# Substitutions in a minibinder against a rhodanese domain-containing protein

This site mixes exposed hydrophobic side chains with acidic and basic ones, spread over helix, strand and loop. A binder must cover the greasy surface while accommodating the charges around it. The target is a rhodanese domain-containing protein from Chloroflexota, and the binder has 66 residues.

Target sequence: MRTAVFADLHDNYTGLTAVLDDAQAQQADRFIFLGDAGHHPRILAALQARGIPCVYGNWEVSGLRRLSGSLAEWVGSWPALIREDGAAYCHASPEMPAPLPTTAAAAAWLKTGMSWSALFPRLHRDIDALWNALAWMHSHDVHVLFHGHTHVQMAWVWNPTTNKLRSLAGPATIHLSSAEHTIIGVGSAGVPEDGGALRYALYDDAAGVVDLRRVEGEGM

Starting binder: MKKIKKEQHKLFRLTLNSDATRKLLRFIADPNNTRDYDVTINIDKKIKGNKTTYDIIIELKPKKKS

Structure prediction before any mutation:
């Protein structure tokens, strides 16, 4: 199955259409959205109409109170994490500071004075958070993790036997190994911070391959 | 006519504590600091007693034009 994994649209509707079009041309079978859709409900409505599975990001948590009706109920129910066998999908990190299964739970938890950085660390630049995520993957038998939040398309590859950790910048084709744990920062489909090109990841679970893709388009 | 000097890969080897490693990663994460390069980082984490150090190799490759 070929899964297109994208994140961090931040109200860029043109970015949504560009990524969906490229992924369809690349024979994607389905989509997973890793959070940060936008303040305007237009993107949320498009995701809902397409039945795209979503995990919550910091924009969903902070923006939930501004939504109403079926969108509020739906976004409020988004999970923190999607797991499928050896793959995991989250906004920032799979390691959670508390049991926060939904957007609504996370919003309530943050009102108790808890740290936003504990919930949404930046794995591309926070070495302690990075190692915590790798340890979580190892203890949960997860070989590949997909995250957003950083707006930088890259991968970390860790061999727990040798304890060697290396990074790879996107765009790239990554061949997964059962001997390694791979963290994929999918980049931003709306507001990339690693050049103007829009970014997403295409995961072929049958081939064990992740394609870190660029889509020519205007980032904001 | 002399050949035009080509851009080369740059390689840096460092041994850093946790705080310095965090500062290094934050420096690299700023696109203004690595603008024309793709960055590859290799990290070897070492724990001796209660002390953590990182042996780090940073490779800078010139970006392909597209």
């Amino acid at each position: 199955m070929r899964t297109a994994v994208f994140a961090d649209l931040h109200d860029n509707y043109t970015g949504l259409t560009a990524v969906l079009d490229d992924a369809q041309a690349q024979q994607a079978d389905r989509f997973i959205f890793l959070g940060d859709a936008g303040h305007h409900p237009r993107i949320l409505a498009a995701l809902q109409a397409r039945g795209i599975p979503c995990v919550y990001g910091n924009w969903e948590v902070s923006g939930l109170r501004r939504l109403s009706g079926s969108l509020a109920e739906w976004v409020g129910s988004w999970p923190a994490l999607i797991r499928e066998d050896g793959a995991a999908y989250c906004h920032a990190s799979p390691e959670m500071p508390a049991p926060l299964p939904t957007t609504a739970a996370a919003a309530a938890w943050l009102k108790t004075g808890m740290s936003w950085s504990a919930l949404f660390p930046r794995l591309h630049r926070d070495i302690d958070a990075l190692w915590n995520a790798l340890a979580w993957m190892h203890s949960h038998d997860v070989h590949v993790l997909f995250h957003g939040h950083t707006h930088v398309q890259m991968a970390w590859v860790w061999n727990p036997t040798t304890n060697k950790l290396r990074s790879l910048a996107g765009p790239a084709t990554i061949h997964l190994s059962s001997a390694e744990h791979t963290i994929i920062g999918v980049g931003s489909a709306g507001v990339p911070e690693d050049g103007g090109a829009l970014r997403y990841a295409l995961y072929d679970d049958a081939a064990g391959v992740v394609d870190l893709r660029r889509v020519e388009g205007e980032g904001m | 006519m002399k050949k035009i000097k080509k851009e080369q890969h740059k390689l840096f080897r460092l041994t850093l504590n946790s705080d310095a490693t965090r500062k290094l990663l934050r420096f690299i994460a700023d696109p203004n600091n690595t603008r024309d390069y793709d960055v590859t980082i290799n990290i070897d984490k070492k724990i001796k007693g209660n002390k953590t150090t990182y042996d780090i190799i940073i490779e800078l490759k010139p970006k392909k034009k597209s």

All structures and binding outcomes here are computed, and none has been tested experimentally. Each variant is compared with the working design, the best so far. Residues numbered above 100 belong to the target.

## D to E at position 44

Which way does this substitution move binding?

Prediction: Binding improves. On the binder's second strand, D44 forms a salt bridge with target K164, whereas the longer E44 only brushes T162 and N163. These contacts do not explain the gain. E44 joins the working design.

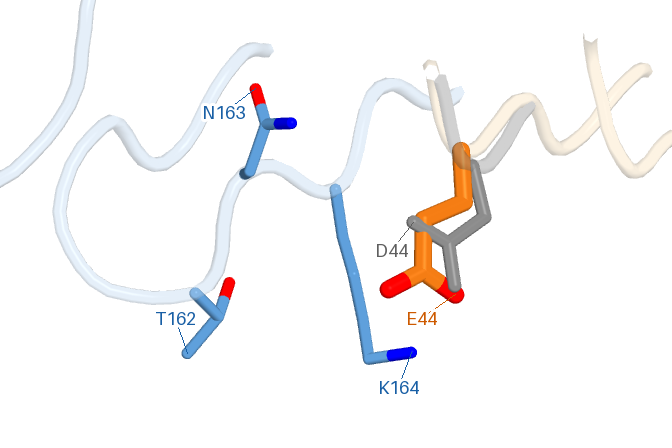
D to E at position 44 near T162, N163 and K164, with the old side chain gray, the new one orange and target residues blue. These views use one predicted model apiece and draw its polar contacts as dashes; the text follows the consensus of the predictions, so the two can differ.

## I to V at position 41, Y to E at position 54

Would this pair hurt the binder's grip?

Prediction: Yes, severely, leaving no reliable bound structure. In the working design, I41 rests against target W156 and pairs its backbone with S167, while Y54, on the third strand, covers I127 and W131. Both substitutions remove hydrophobic surface, and either could be responsible.

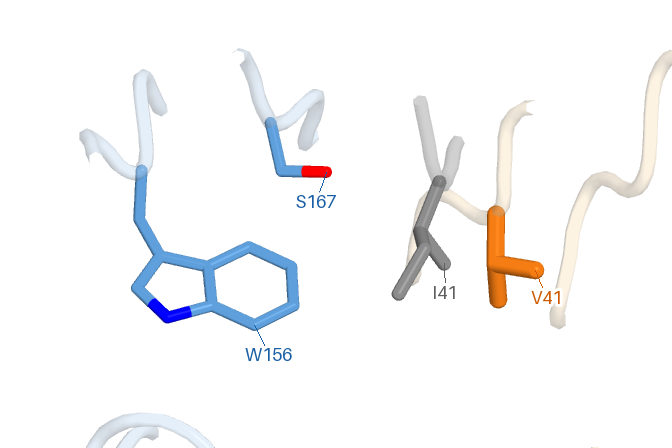
I to V at position 41, with target W156 and S167.

## N to L at position 42

Is this substitution neutral for binding?

Prediction: Yes, about neutral. N42, on the second strand, grazes target L165 and R166. Leucine settles against R166 without evident benefit, so N42 stays.

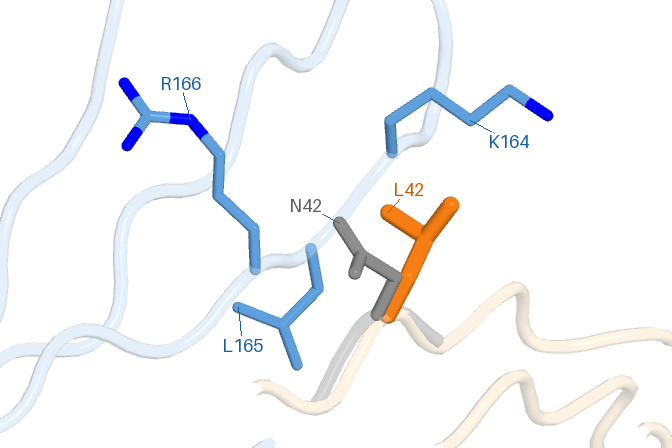
N to L at position 42, with target K164, L165 and R166.

## K to T at position 45

Does this variant bind more tightly than the working design?

Prediction: No, binding is far weaker, with no dependable pose. K45, on the second strand, lies against target W131 and makes a backbone hydrogen bond with N163. Threonine may be too short to cover the tryptophan ring, and it lacks lysine's charge.

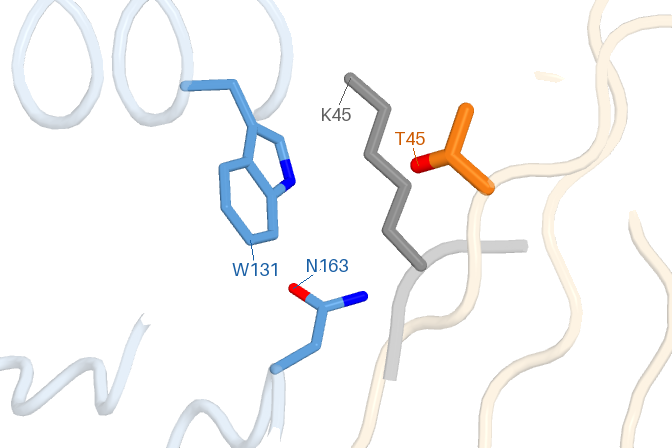
K to T at position 45, with target W131 and N163.

## T to Y at position 40, I to N at position 41

Does this variant outperform the working design?

Prediction: No, it falls far behind. Where T40 skims target S167, tyrosine packs against L168. N41 keeps the W156 contact and backbone pairing and adds a hydrogen bond to S167, but binder A29 loses its packing on R125. A polar amide may suit W156 poorly, though neither substitution is tested alone.

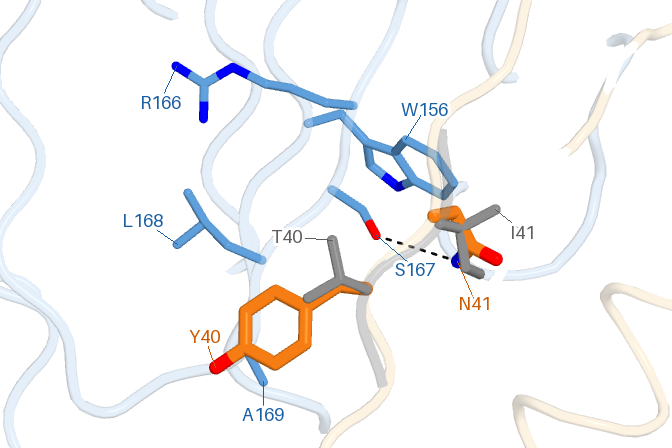
T to Y at position 40 and I to N at position 41, with target W156, R166, S167, L168 and A169.

## K to D at position 45

In which direction does binding shift?

Prediction: It deteriorates sharply, and no convincing complex forms. Aspartate reverses the charge and removes most of the hydrocarbon chain that lysine lays on target W131. Both changes plausibly matter.

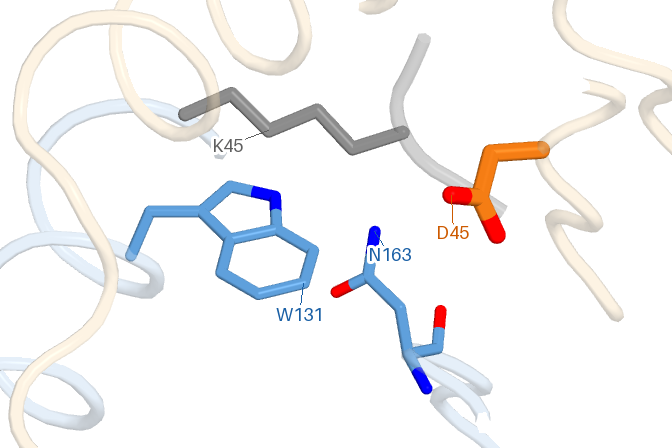
K to D at position 45, laid onto the earlier design's pose, with target W131 and N163.

## D to P at position 38, E to M at position 44

Would these substitutions loosen the binder's hold?

Prediction: Yes, binding weakens. Neither residue at position 38 steadily touches the target, while M44 trades glutamate's faint contacts for packing on target K164. Losing an acid near that lysine could be costly, but so could proline in a strand.

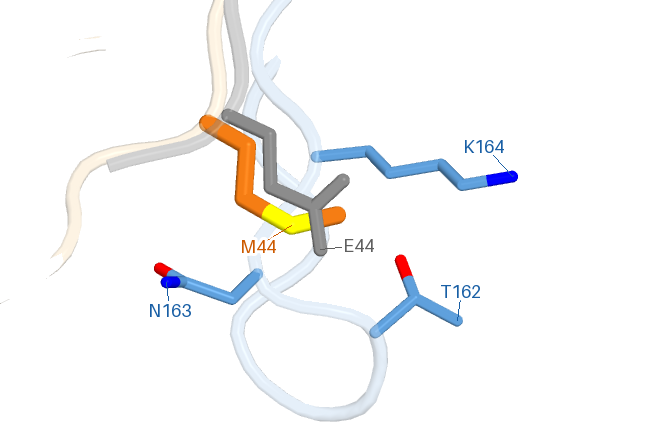
E to M at position 44, with target T162, N163 and K164.

## N to I at position 42, K to I at position 45

Is this pair neutral for binding?

Prediction: No, it is highly detrimental, and the binder has no trustworthy placement. N42 has only slight contact to lose, while K45 covers target W131. Earlier variants make position 45 the likelier cause, although this one cannot separate them.

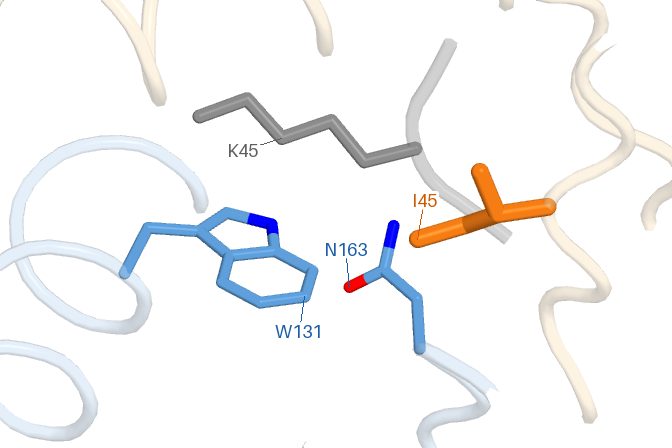
K to I at position 45, laid onto the earlier design's pose, with target W131 and N163.

## Y to L at position 54

Does leucine give tighter binding?

Prediction: No, binding is much weaker and the pose becomes uncertain. Y54 spans target I127 and W131. Leucine is also hydrophobic, so the loss suggests that tyrosine's reach or flat ring matters.

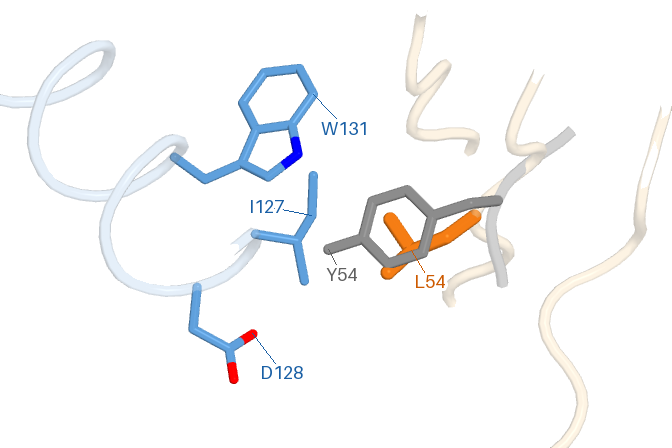
Y to L at position 54, laid onto the earlier design's pose, with target I127, D128 and W131.

## A to P at position 29, Y to V at position 54

Does this variant beat the working design?

Prediction: No, it does far worse, with no credible binding mode. A29, in the first helix, sits against target R125. Proline may distort that helix, and valine may leave I127 and W131 uncovered. Their effects cannot be separated.

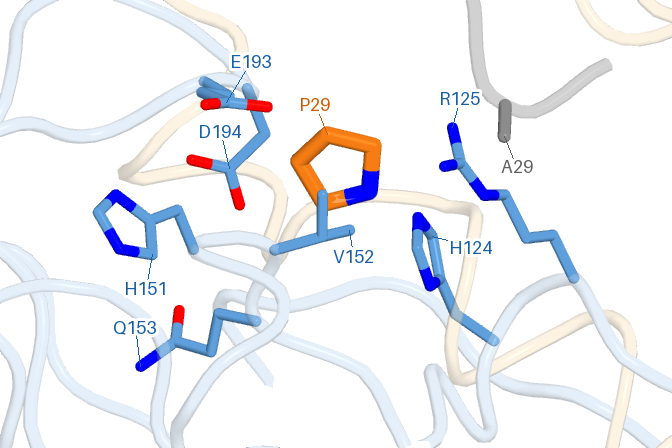
A to P at position 29, laid onto the earlier design's pose, with target H124, R125, H151, V152, Q153, E193 and D194.

## E to R at position 44

How does binding respond?

Prediction: It deteriorates greatly, and no clear pose emerges. E44 only brushes target T162 and N163, but K164 is nearby. Repulsion from that lysine would fit the better showing of both acids here.

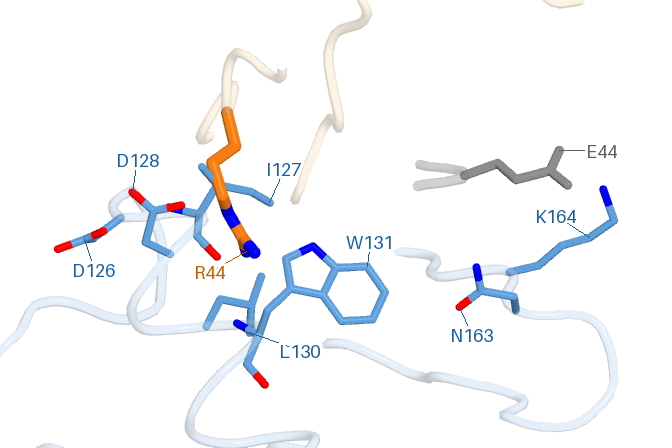
E to R at position 44, laid onto the earlier design's pose, with target D126, I127, D128, L130, W131, N163 and K164.

## L to D at position 25

Would aspartate hurt the grip?

Prediction: Yes, badly, leaving the complex ill defined. L25, in the first helix, packs against target R125 and I127. Aspartate probably pays heavily for placing a charge against I127, despite the neighboring arginine.

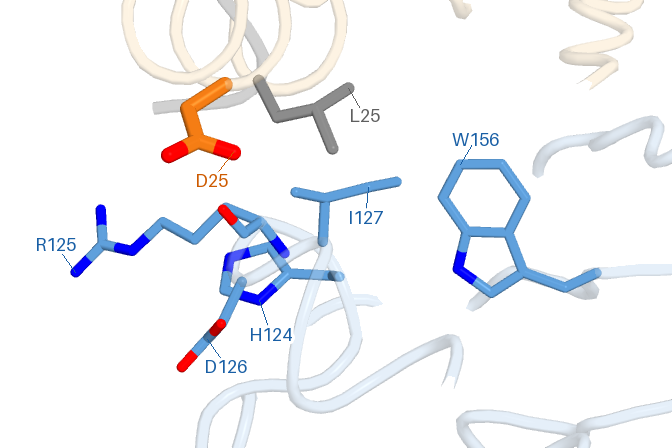
L to D at position 25, with target H124, R125, D126, I127 and W156.

## K to E at position 45

Is this a neutral substitution?

Prediction: No, it is very damaging, and no reliable pose remains. Glutamate is longer than aspartate yet also fails to replace lysine against target W131, suggesting that charge matters as well as reach.

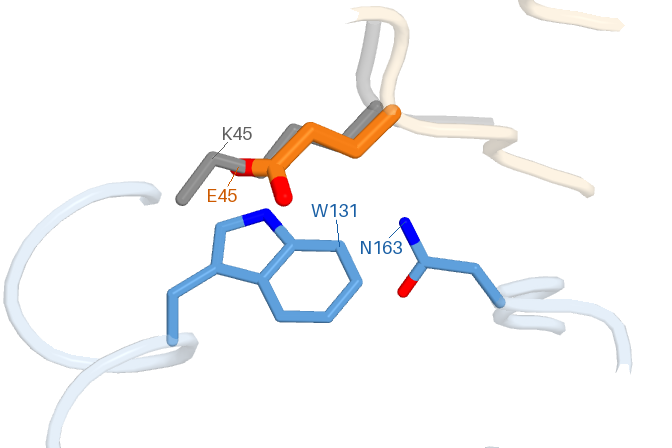
K to E at position 45, with target W131 and N163.

## R to K at position 22

Does this variant bind more tightly?

Prediction: Yes, it does. R22, in the first helix, forms a salt bridge with target D128. Lysine bridges both D126 and D128 and packs against I127 and D128, so it seems to fit this acidic patch better. K22 is carried forward.

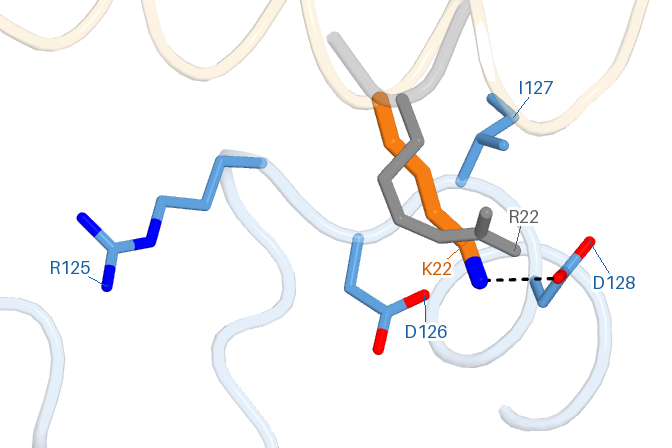
R to K at position 22, with target R125, D126, I127 and D128.

## K to E at position 45, alongside K22

Does this variant outperform the updated working design?

Prediction: No, it underperforms by a wide margin, again without a dependable pose. The added contacts of K22 apparently cannot make up for replacing the lysine on target W131.

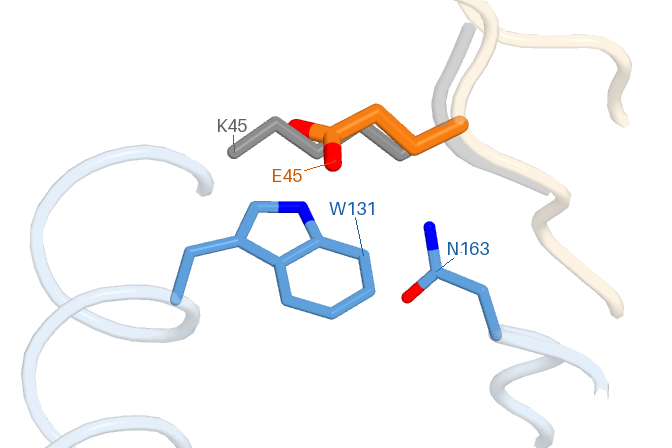
K to E at position 45, with target W131 and N163.

## A to T at position 29, K to R at position 45

Which way does this pair move binding?

Prediction: Binding improves. A29 by now only grazes target H124 and R125, and threonine extends that light touch to V152 and M154. R45 preserves the W131 packing and N163 backbone hydrogen bond, plausibly because it is also long and positive. Binder P31 gains packing on D194, and I41 on S167. Neither substitution can be credited alone, and both are kept.

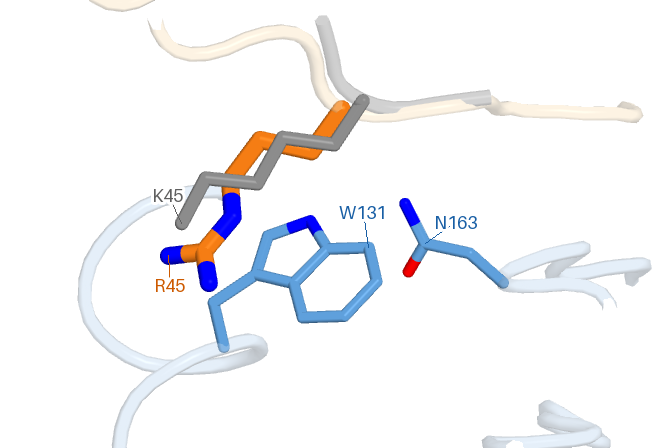
K to R at position 45, with target W131 and N163.

## What this target asks of a binder

The best design carries K22, T29, E44 and R45, and its confidently modelled interface is predicted to be far better than the starting one.

Final binder: MKKIKKEQHKLFRLTLNSDATKKLLRFITDPNNTRDYDVTINIERKIKGNKTTYDIIIELKPKKKS

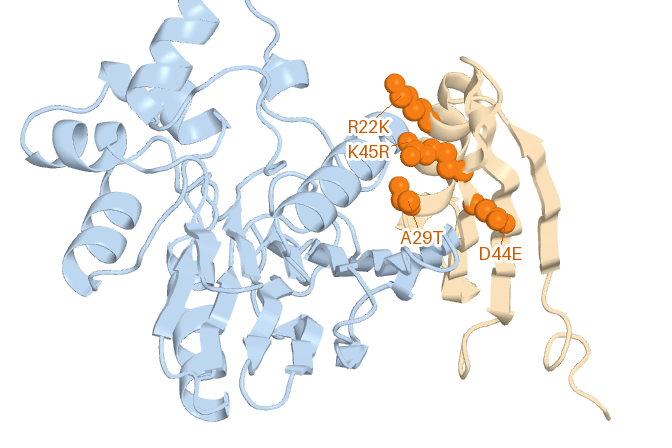
The final complex, with the target pale blue, the binder pale orange and side chains that differ from the start as orange spheres.

The predictions favor hydrophobic cover for target I127, W131 and W156, supplied by binder L25, I41, I43 and aromatic Y54. The backbones of I41 and I43 also pair with the target strand at S167 and L165. Around this core, they favor lysine at position 22 for D126 and D128, glutamate at 44 near K164, and a long, positive side chain at 45 against W131.

They disfavor aspartate at 25, arginine at 44, short or acidic residues at 45, and smaller replacements for Y54. Added contact alone, as with L42, does not guarantee better predicted binding.